Student: The target is acyl-coenzyme A thioesterase 13 from Rhabditomorpha: MRPISASEGRVKVEFEVTPAMTNPWGGLHGGCTATLVDVVTTAACLVTPRGKPGVSVDLHVTYLAAAREGDSLIMDAEVIKAGKTLAFTRADLILKESNRIVATGLHTKAFPPEK

The starting antibody Fv, numbered sequentially along each chain, is: VH: EVQLQQSGPELEKPGASVKISCKASGYISELDVINWVKQSNGKSLEWIGNILLYKGNTSYNQKFKGRATLTVDKSSSTAYMQLKSLTSEDSAVYYCARRANEGEYIDYWGQGTTLTVSS VL: DIQMTQSPASLSASVGETVTITCRASKNIGTELAWYQQKQGKSPQLLVYNANSLEEGVPSRFSGSGSGTQFSLKINSLQPEDFGSYYCQHYSSYPVTFGGGTKLEIK

Backbone model:
């Protein structure tokens, strides 16, 4: 996974689909996509003034298109809203050459109070 | 019922820049991708690149990389293509076109924008 | 890049005739091929996708066939509105590319 850019609350990474990431039919495994949404949206939270990873409250992934072994993908993650104890994030998984959206994810992070 | 309305004809001099607009209306979603296609001499069709209408991510045909720039204004659902350092070889009809939901083919084309580059 | 070789470049035919246009890909593209019709002075319109699937609203006298590297568009019982230019396009990989076109003229 290679970083493309990072700015306050937004992170883009690039990667290729490897054989280890695929389901038995040769497509990008849905669980792999969900893990990447989690990781990259958490990275977007780290690039904010709060600067903390938080803990997951919910993770919702919508699968829109297939990706195959050898495809180049971009995960584009953004903090949509950050409140006192919650951050609401979104990520889109995009086929690099076609710009077809493979999946979109919503990830809510919690930041329990510290003493 | 998607509609793609392109800006009007352009007449330019060599070395100038031009920016062509493509306004999408009707049923539009953040998943929509706009392709740009050049038609030379009323016949030859070449893919220039595409852009994700909402997020602005781009991909270019290597042949046009560095000369064409694709952008979007998501608030107005408008895509733009800018060509710099124009030559007479850039004289053509330019289409914006929507990528189909079901595959990587084009299911709807704008009306075209004629660009004439002459000295 | 995958090259699309389309033939013939031009074709004259009479109303009521049946014509066939062919397209050859330089690599195996499976069935990832579309056909477009362009009438004079107008933008292209989708006729066929996935090699043999008719777009909604396209008359059944149009049919597409082929897979791999060899593809055809057949127009049965030509009508006056069928005259114009036809293009194949592959979408198996990027950049997508088009055939050189076939101009179908009234005899």
């Amino acid at each position: 996974m290679r970083p493309i850019s990072a700015s306050e609350g937004r992170v883009k990474v690039e990667f290729e689909v490897t054989p280890a990431m695929t389901n038995p039919w040769g497509g990008l495994h849905g669980g792999c996509t969900a893990t990447l949404v989690d990781v990259v949206t958490t990275a977007a939270c780290l690039v904010t003034p709060r600067g903390k990873p938080g803990v997951s409250v919910d993770l919702h992934v919508t699968y829109l298109a297939a990706a195959r072994e050898g495809d180049s993908l971009i995960m584009d993650a953004e903090v949509i809203k950050a409140g006192k104890t919650l951050a609401f994030t979104r990520a889109d998984l995009i086929l690099k050459e076609s710009n077809r959206i493979v999946a979109t994810g919503l990830h809510t992070k919690a930041f329990p109070p510290e003493k | 019922e998607v509609q793609l309305q392109q800006s009007g004809p352009e007449l330019e001099k060599p070395g100038a820049s031009v920016k062509i607009s493509c306004k999408a209306s009707g049923y539009i979603s953040e998943l929509d991708v706009i392709n740009w296609v050049k038609q030379s001499n009323g016949k030859s069709l070449e893919w220039i690149g595409n852009i994700l209408l909402y997020k602005g991510n781009t991909s270019y045909n290597q042949k046009f990389k560095g000369r064409a720039t694709l952008t979007v204004d998501k608030s107005s659902s408008t895509a733009y293509m800018q060509l710099k350092s124009l030559t007479s070889e850039d004289s053509a009809v330019y289409y914006c076109a929507r990528r189909a939901n079901e595959g990587e083919y084009i299911d709807y084309w704008g009306q075209g924008t004629t660009l004439t580059v002459s000295s | 890049d995958i090259q699309m070789t389309q033939s013939p470049a031009s074709l004259s035919a009479s109303v009521g005739e049946t014509v066939t246009i062919t397209c050859r890909a330089s690599k195996n593209i499976g069935t990832e091929l579309a056909w477009y019709q362009q009438k004079q002075g107008k933008s292209p319109q989708l006729l066929v996708y996935n090699a043999n699937s008719l777009e909604e609203g396209v008359p059944s006298r149009f049919s597409g066939s082929g897979s791999g590297t060899q593809f055809s568009l057949k127009i049965n019982s030509l009508q006056p509105e069928d005259f114009g230019s036809y293009y194949c396009q592959h979408y198996s990989s990027y950049p997508v590319t088009f055939g050189g076109g076939t101009k179908l003229e009234i005899k």

All structures and binding outcomes here are computed, and none has been checked by experiment.

The first round changes H:glutamate 104 to aspartate and L:tyrosine 94 to valine. H:Glu104 forms a salt bridge with target Arg100, and L:Tyr94 rests against target Glu97 and Ser98. Is affinity expected to increase?

Tutor: No; a decrease is expected, so the parent stays. The salt bridge and the packing both survive, although H:Val33 loses target Asn99. Shorter side chains may fit less snugly, but the contacts offer no clear explanation.

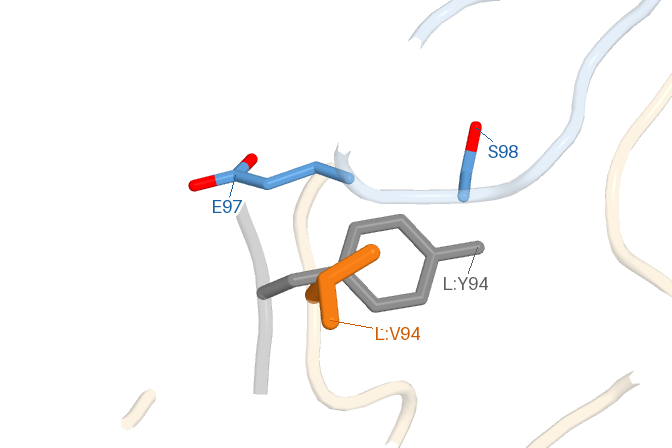
L:tyrosine 94 to valine beside target Glu97 and Ser98, with the old side chain gray, the new one orange and target residues blue. Dashes in these pictures mark polar contacts in a single prediction; the text follows the consensus of the predictions, so the two can differ.

Student: Next are H:leucine 52 to alanine and H:asparagine 57 to threonine, both in CDR-H2. H:Leu52 packs against target Ile94, Asn99 and Ile101, while the H:Asn57 backbone hydrogen-bonds to target Asn99. Might this variant bind more poorly?

Tutor: Yes, much poorer binding is expected, with no reliable pose. Alanine probably cannot cover the hydrophobic isoleucines, though the branched threonine could also disturb the loop.

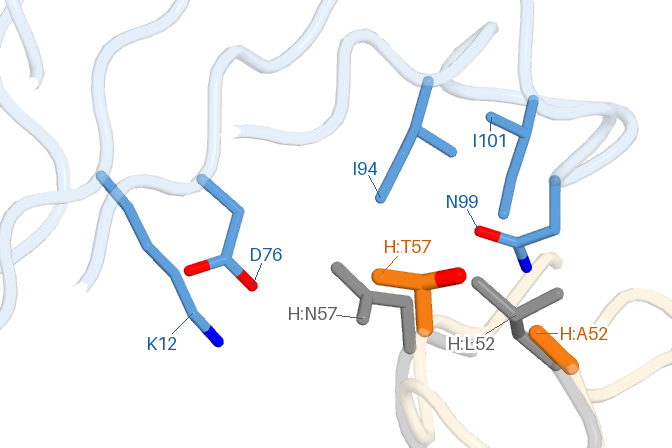
H:leucine 52 to alanine and H:asparagine 57 to threonine, overlaid on the parent's pose near target Ile94, Asn99 and Ile101.

Student: Take H:asparagine 50 to histidine with H:serine 59 to aspartate. H:Asn50 hydrogen-bonds to target Asn99 and the backbone of target Glu97 and Ser98; H:Ser59 bonds to that same Glu97 backbone. Would this be preferred over the parent?

Tutor: No, the parent is predicted to bind far better, and the variant cannot be placed confidently. Histidine may be too bulky for this network, and aspartate would bring negative charge beside target Glu97.

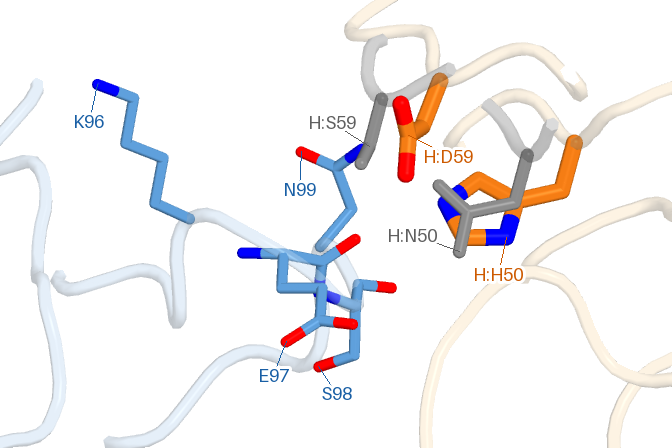
H:asparagine 50 to histidine and H:serine 59 to aspartate beside target Glu97, Ser98 and Asn99.

Student: Now H:lysine 55 to leucine and H:glutamate 104 to arginine. H:Lys55 forms salt bridges with target Asp76 and Asp92, near target Arg10, while H:Glu104 pairs with target Arg100. Tighter, looser or the same?

Tutor: Far looser, by prediction, and no convincing complex emerges. Leucine cannot pair with the aspartates, and the new arginine would face another positive charge. Either could be responsible.

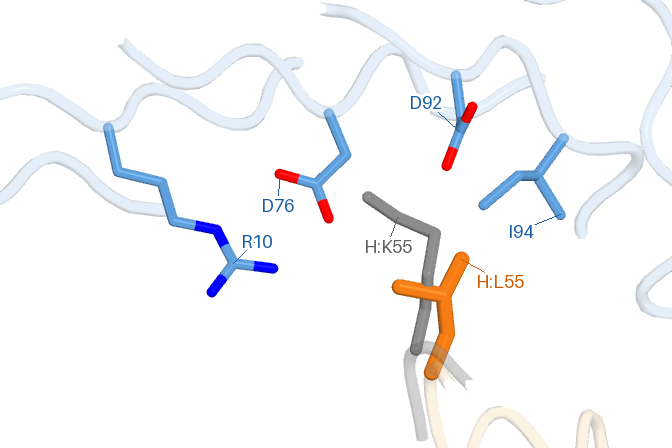
H:lysine 55 to leucine among target Arg10, Asp76, Asp92 and Ile94.

Student: What about H:asparagine 101 to glycine with L:tyrosine 94 to leucine? The H:Asn101 backbone bonds to target Arg100, and L:Tyr94 lies against target Glu97 and Ser98. Should affinity rise?

Tutor: No; a large decrease is expected, with the pose left uncertain. Glycine keeps the backbone atoms but may make CDR-H3 too flexible, while leucine lacks tyrosine's broad, flat face.

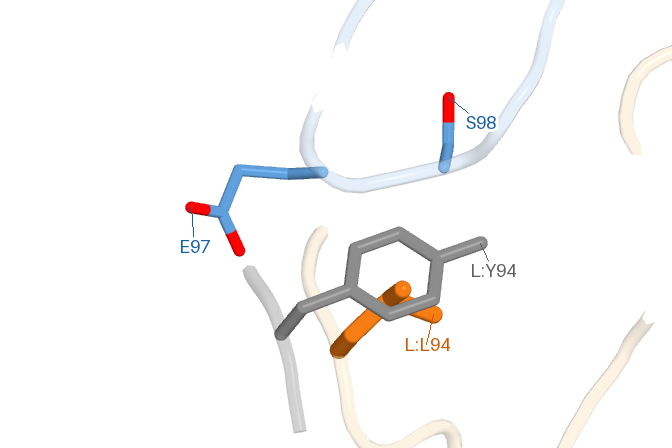
L:tyrosine 94 to leucine next to target Glu97 and Ser98.

Student: This round has H:arginine 99 to glutamine and H:glutamate 102 to serine. H:Arg99 bonds to the backbone of target Ser98 and lies against the similarly charged target Arg100, which H:Glu102 only grazes. Might binding be poorer?

Tutor: No; it should bind better, and it becomes the parent. H:Gln99 just brushes target Ser98, while the H:Ser102 backbone bonds to target Arg100. H:Tyr54 gains a bond to target Arg90 as H:Glu30 loses its salt bridge there. Reduced repulsion or a better-seated loop could help, but the mutations are not tested separately.

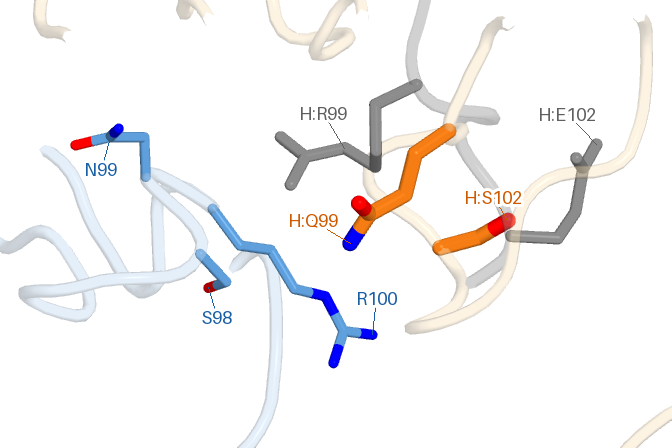
H:arginine 99 to glutamine and H:glutamate 102 to serine near target Ser98, Asn99 and Arg100.

Student: Consider H:serine 102 to glutamate with H:glycine 103 to histidine. Both current residues bond to target Arg100 through their backbones. Would this variant be preferred?

Tutor: No, the parent should bind better. Both bonds give way to glancing contact, and H:Asn101 loses its bond to target Ile101. Larger side chains may keep the loop from approaching closely.

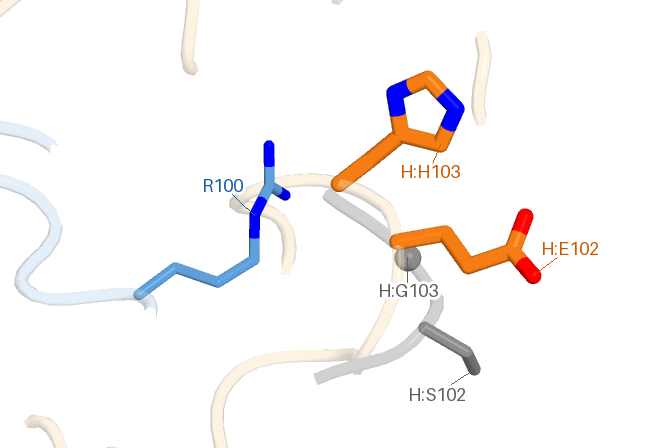
H:serine 102 to glutamate and H:glycine 103 to histidine beside target Arg100.

Student: Then comes H:lysine 55 to arginine with L:tyrosine 94 to aspartate. H:Lys55 pairs with target Asp76 and Asp92 and touches target Ile94; L:Tyr94 still meets target Glu97 and Ser98. What is the verdict?

Tutor: Much looser in the prediction, without a dependable pose. Arginine keeps the charge, but its wider tip may fit badly near target Arg10. Aspartate could also be repelled by target Glu97, so arginine may not be the culprit.

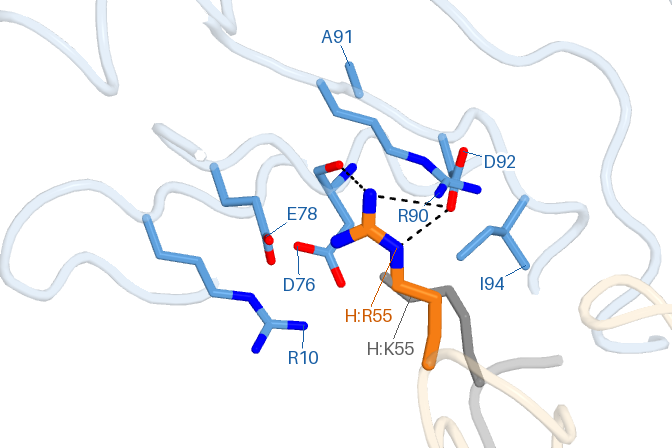
H:lysine 55 to arginine near target Arg10, Asp76, Arg90 and Asp92.

Student: How about H:asparagine 57 to glycine and H:glycine 103 to glutamate? In this parent H:Asn57 only skims target Ile94 and Asn99, while the H:Gly103 backbone bonds to target Arg100. Is an affinity gain expected?

Tutor: No; a steep drop is expected, and the binder finds no convincing placement. Glutamate might seem a natural partner for arginine, but as with histidine, the turn may need glycine's freedom. The new glycine could also loosen CDR-H2.

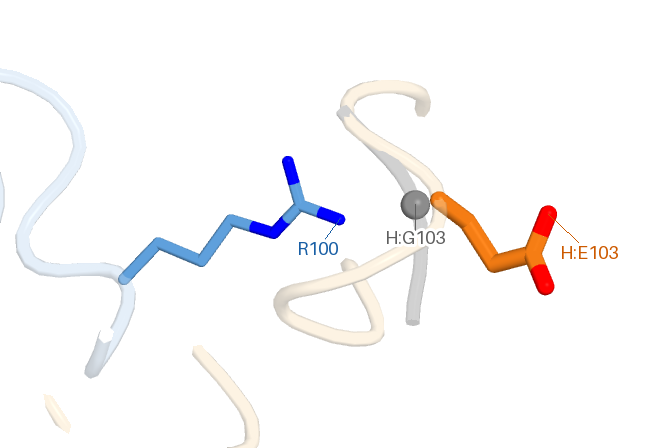
H:glycine 103 to glutamate, overlaid on the parent's pose beside target Arg100.

Student: Next, H:leucine 31 to arginine and H:alanine 100 to serine. H:Leu31, in CDR-H1, packs against target Leu64 and Ile101; H:Ala100 has no consistent contact. Might this pair weaken binding?

Tutor: No; it should bind better, and both mutations carry forward. H:Arg31 keeps that packing, plausibly through its hydrocarbon stem, leaving the charged tip free for water. H:Ser100 makes no lasting contact. H:Gln99 and H:Glu104 gain bonds to target Ser98, while H:Ser102 loses its bond to target Arg100, so the source of the gain is unclear.

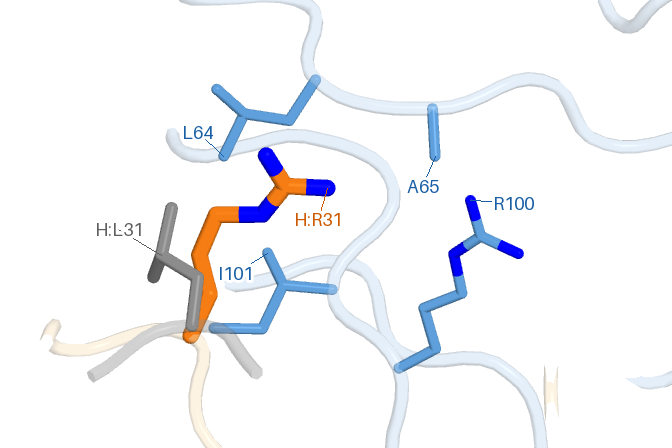
H:leucine 31 to arginine near target Leu64 and Ile101.

Student: Suppose we change H:arginine 31 to leucine and H:glutamine 99 to leucine. H:Arg31 covers target Leu64 and Ile101, and H:Gln99 bonds to the target Ser98 backbone. Is that preferred over the parent?

Tutor: No, the parent is predicted to bind better. H:Leu31 now reaches only target Ile101. H:Leu99 leans on target Arg100, but its side chain cannot donate a hydrogen bond, which may account for part of the loss.

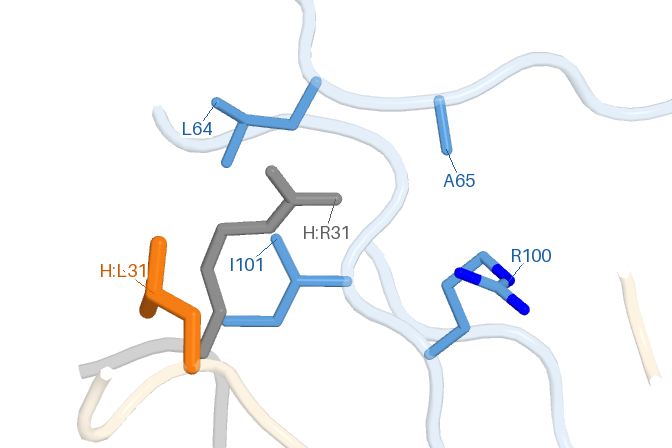
H:arginine 31 to leucine near target Leu64, Arg100 and Ile101.

Student: Now H:serine 59 to glycine and L:tyrosine 94 to asparagine. H:Ser59 bonds to target Asn99 and the target Glu97 backbone, and L:Tyr94 packs against target Glu97 and Ser98. Tighter, looser or unchanged?

Tutor: Predicted to be far looser. H:Gly59 hardly reaches target Asn99. L:Asn94 forms new hydrogen bonds with target Glu97 but no longer covers target Ser98. Those bonds apparently cannot make up for losing the serine hydroxyl and the aromatic ring.

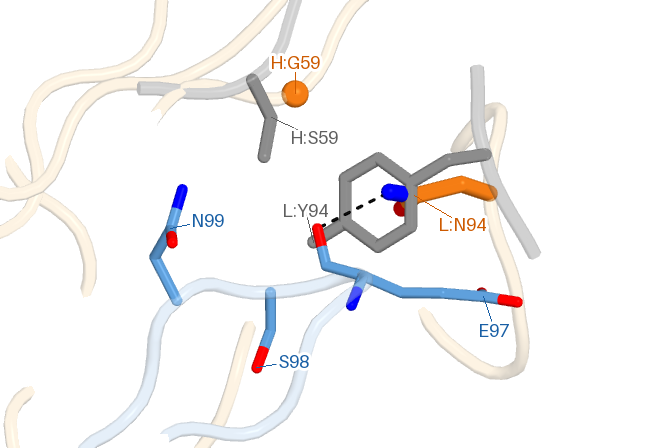
H:serine 59 to glycine and L:tyrosine 94 to asparagine beside target Glu97, Ser98 and Asn99.

Student: Take H:glutamine 99 to arginine with H:isoleucine 106 to proline, both in CDR-H3. H:Gln99 bonds to the target Ser98 backbone, and H:Ile106 has no regular target contact. Is affinity expected to increase?

Tutor: Yes, an increase is expected, making this the new parent. H:Arg99 keeps the bond despite the nearby charge of target Arg100. H:Pro106 stays clear of the target, but H:Asn101 now packs against target Ile101 and bonds to its backbone. Proline may steady the loop. Since both removing and restoring H:Arg99 accompany gains, its partner mutations may matter more.

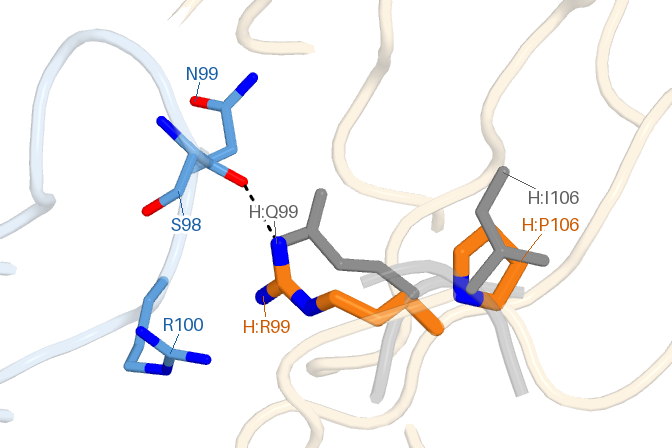
H:glutamine 99 to arginine and H:isoleucine 106 to proline, with target Ser98, Asn99 and Arg100.

Student: What of H:asparagine 50 to tyrosine and H:serine 102 to threonine? H:Asn50 bonds to target Glu97, Ser98 and Asn99, while H:Ser102 only brushes target Arg100. Might binding be poorer?

Tutor: Yes, far poorer binding is expected, with no trustworthy pose, so the parent stands. Like histidine, tyrosine probably crowds a site suited to a small amide, though threonine may contribute.

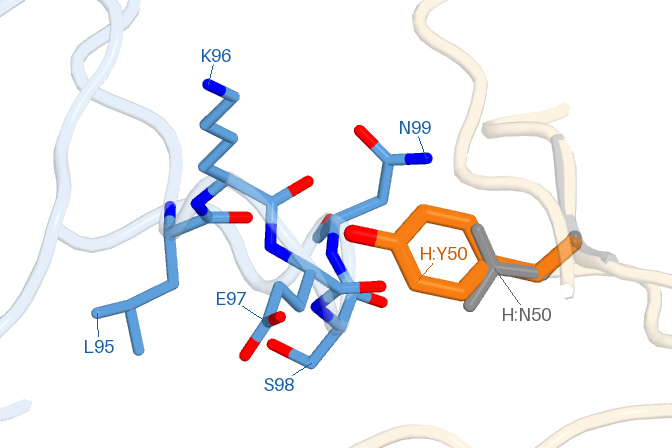
H:asparagine 50 to tyrosine, overlaid on the parent's pose near target Glu97, Ser98 and Asn99.

Student: Which design is best overall?

Tutor: The one from round thirteen, which carries H:Arg31, H:Ser100, H:Ser102 and H:Pro106. It has a confidently modelled interface and is predicted to bind far better than the start: VH: EVQLQQSGPELEKPGASVKISCKASGYISERDVINWVKQSNGKSLEWIGNILLYKGNTSYNQKFKGRATLTVDKSSSTAYMQLKSLTSEDSAVYYCARRSNSGEYPDYWGQGTTLTVSS VL: DIQMTQSPASLSASVGETVTITCRASKNIGTELAWYQQKQGKSPQLLVYNANSLEEGVPSRFSGSGSGTQFSLKINSLQPEDFGSYYCQHYSSYPVTFGGGTKLEIK

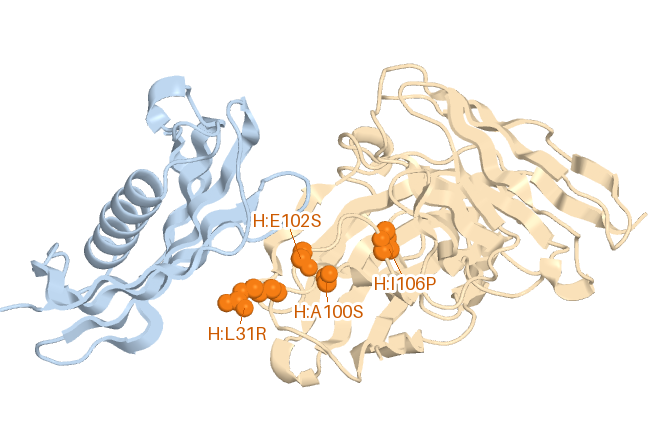
The final complex, with the target pale blue, the binder pale orange and side chains that differ from the start as orange spheres.

Student: So what does this target want from a binder?

Tutor: The predictions favor a close polar fit around the target loop from Glu97 to Ile101. That means small hydrogen-bonding side chains at H:Asn50 and H:Ser59, an aromatic face at L:Tyr94, a hydrogen-bond donor at H:99, and a CDR-H3 backbone that meets target Arg100 through H:Asn101 and H:Gly103, perhaps steadied by H:Pro106.

Alongside, they favor hydrophobic cover of target Ile94 and Ile101 by H:Leu52, and a long side chain at H:31 over target Leu64. H:Lys55 supplies positive charge for target Asp76 and Asp92, supported by H:Asn57, while H:Glu30 pairs with target Arg90.

They disfavor rings at H:50, added bulk at H:103, acids facing target Glu97, and shrinking H:Leu52 or L:Tyr94. Because every round pairs mutations, each of these single-position preferences remains an inference.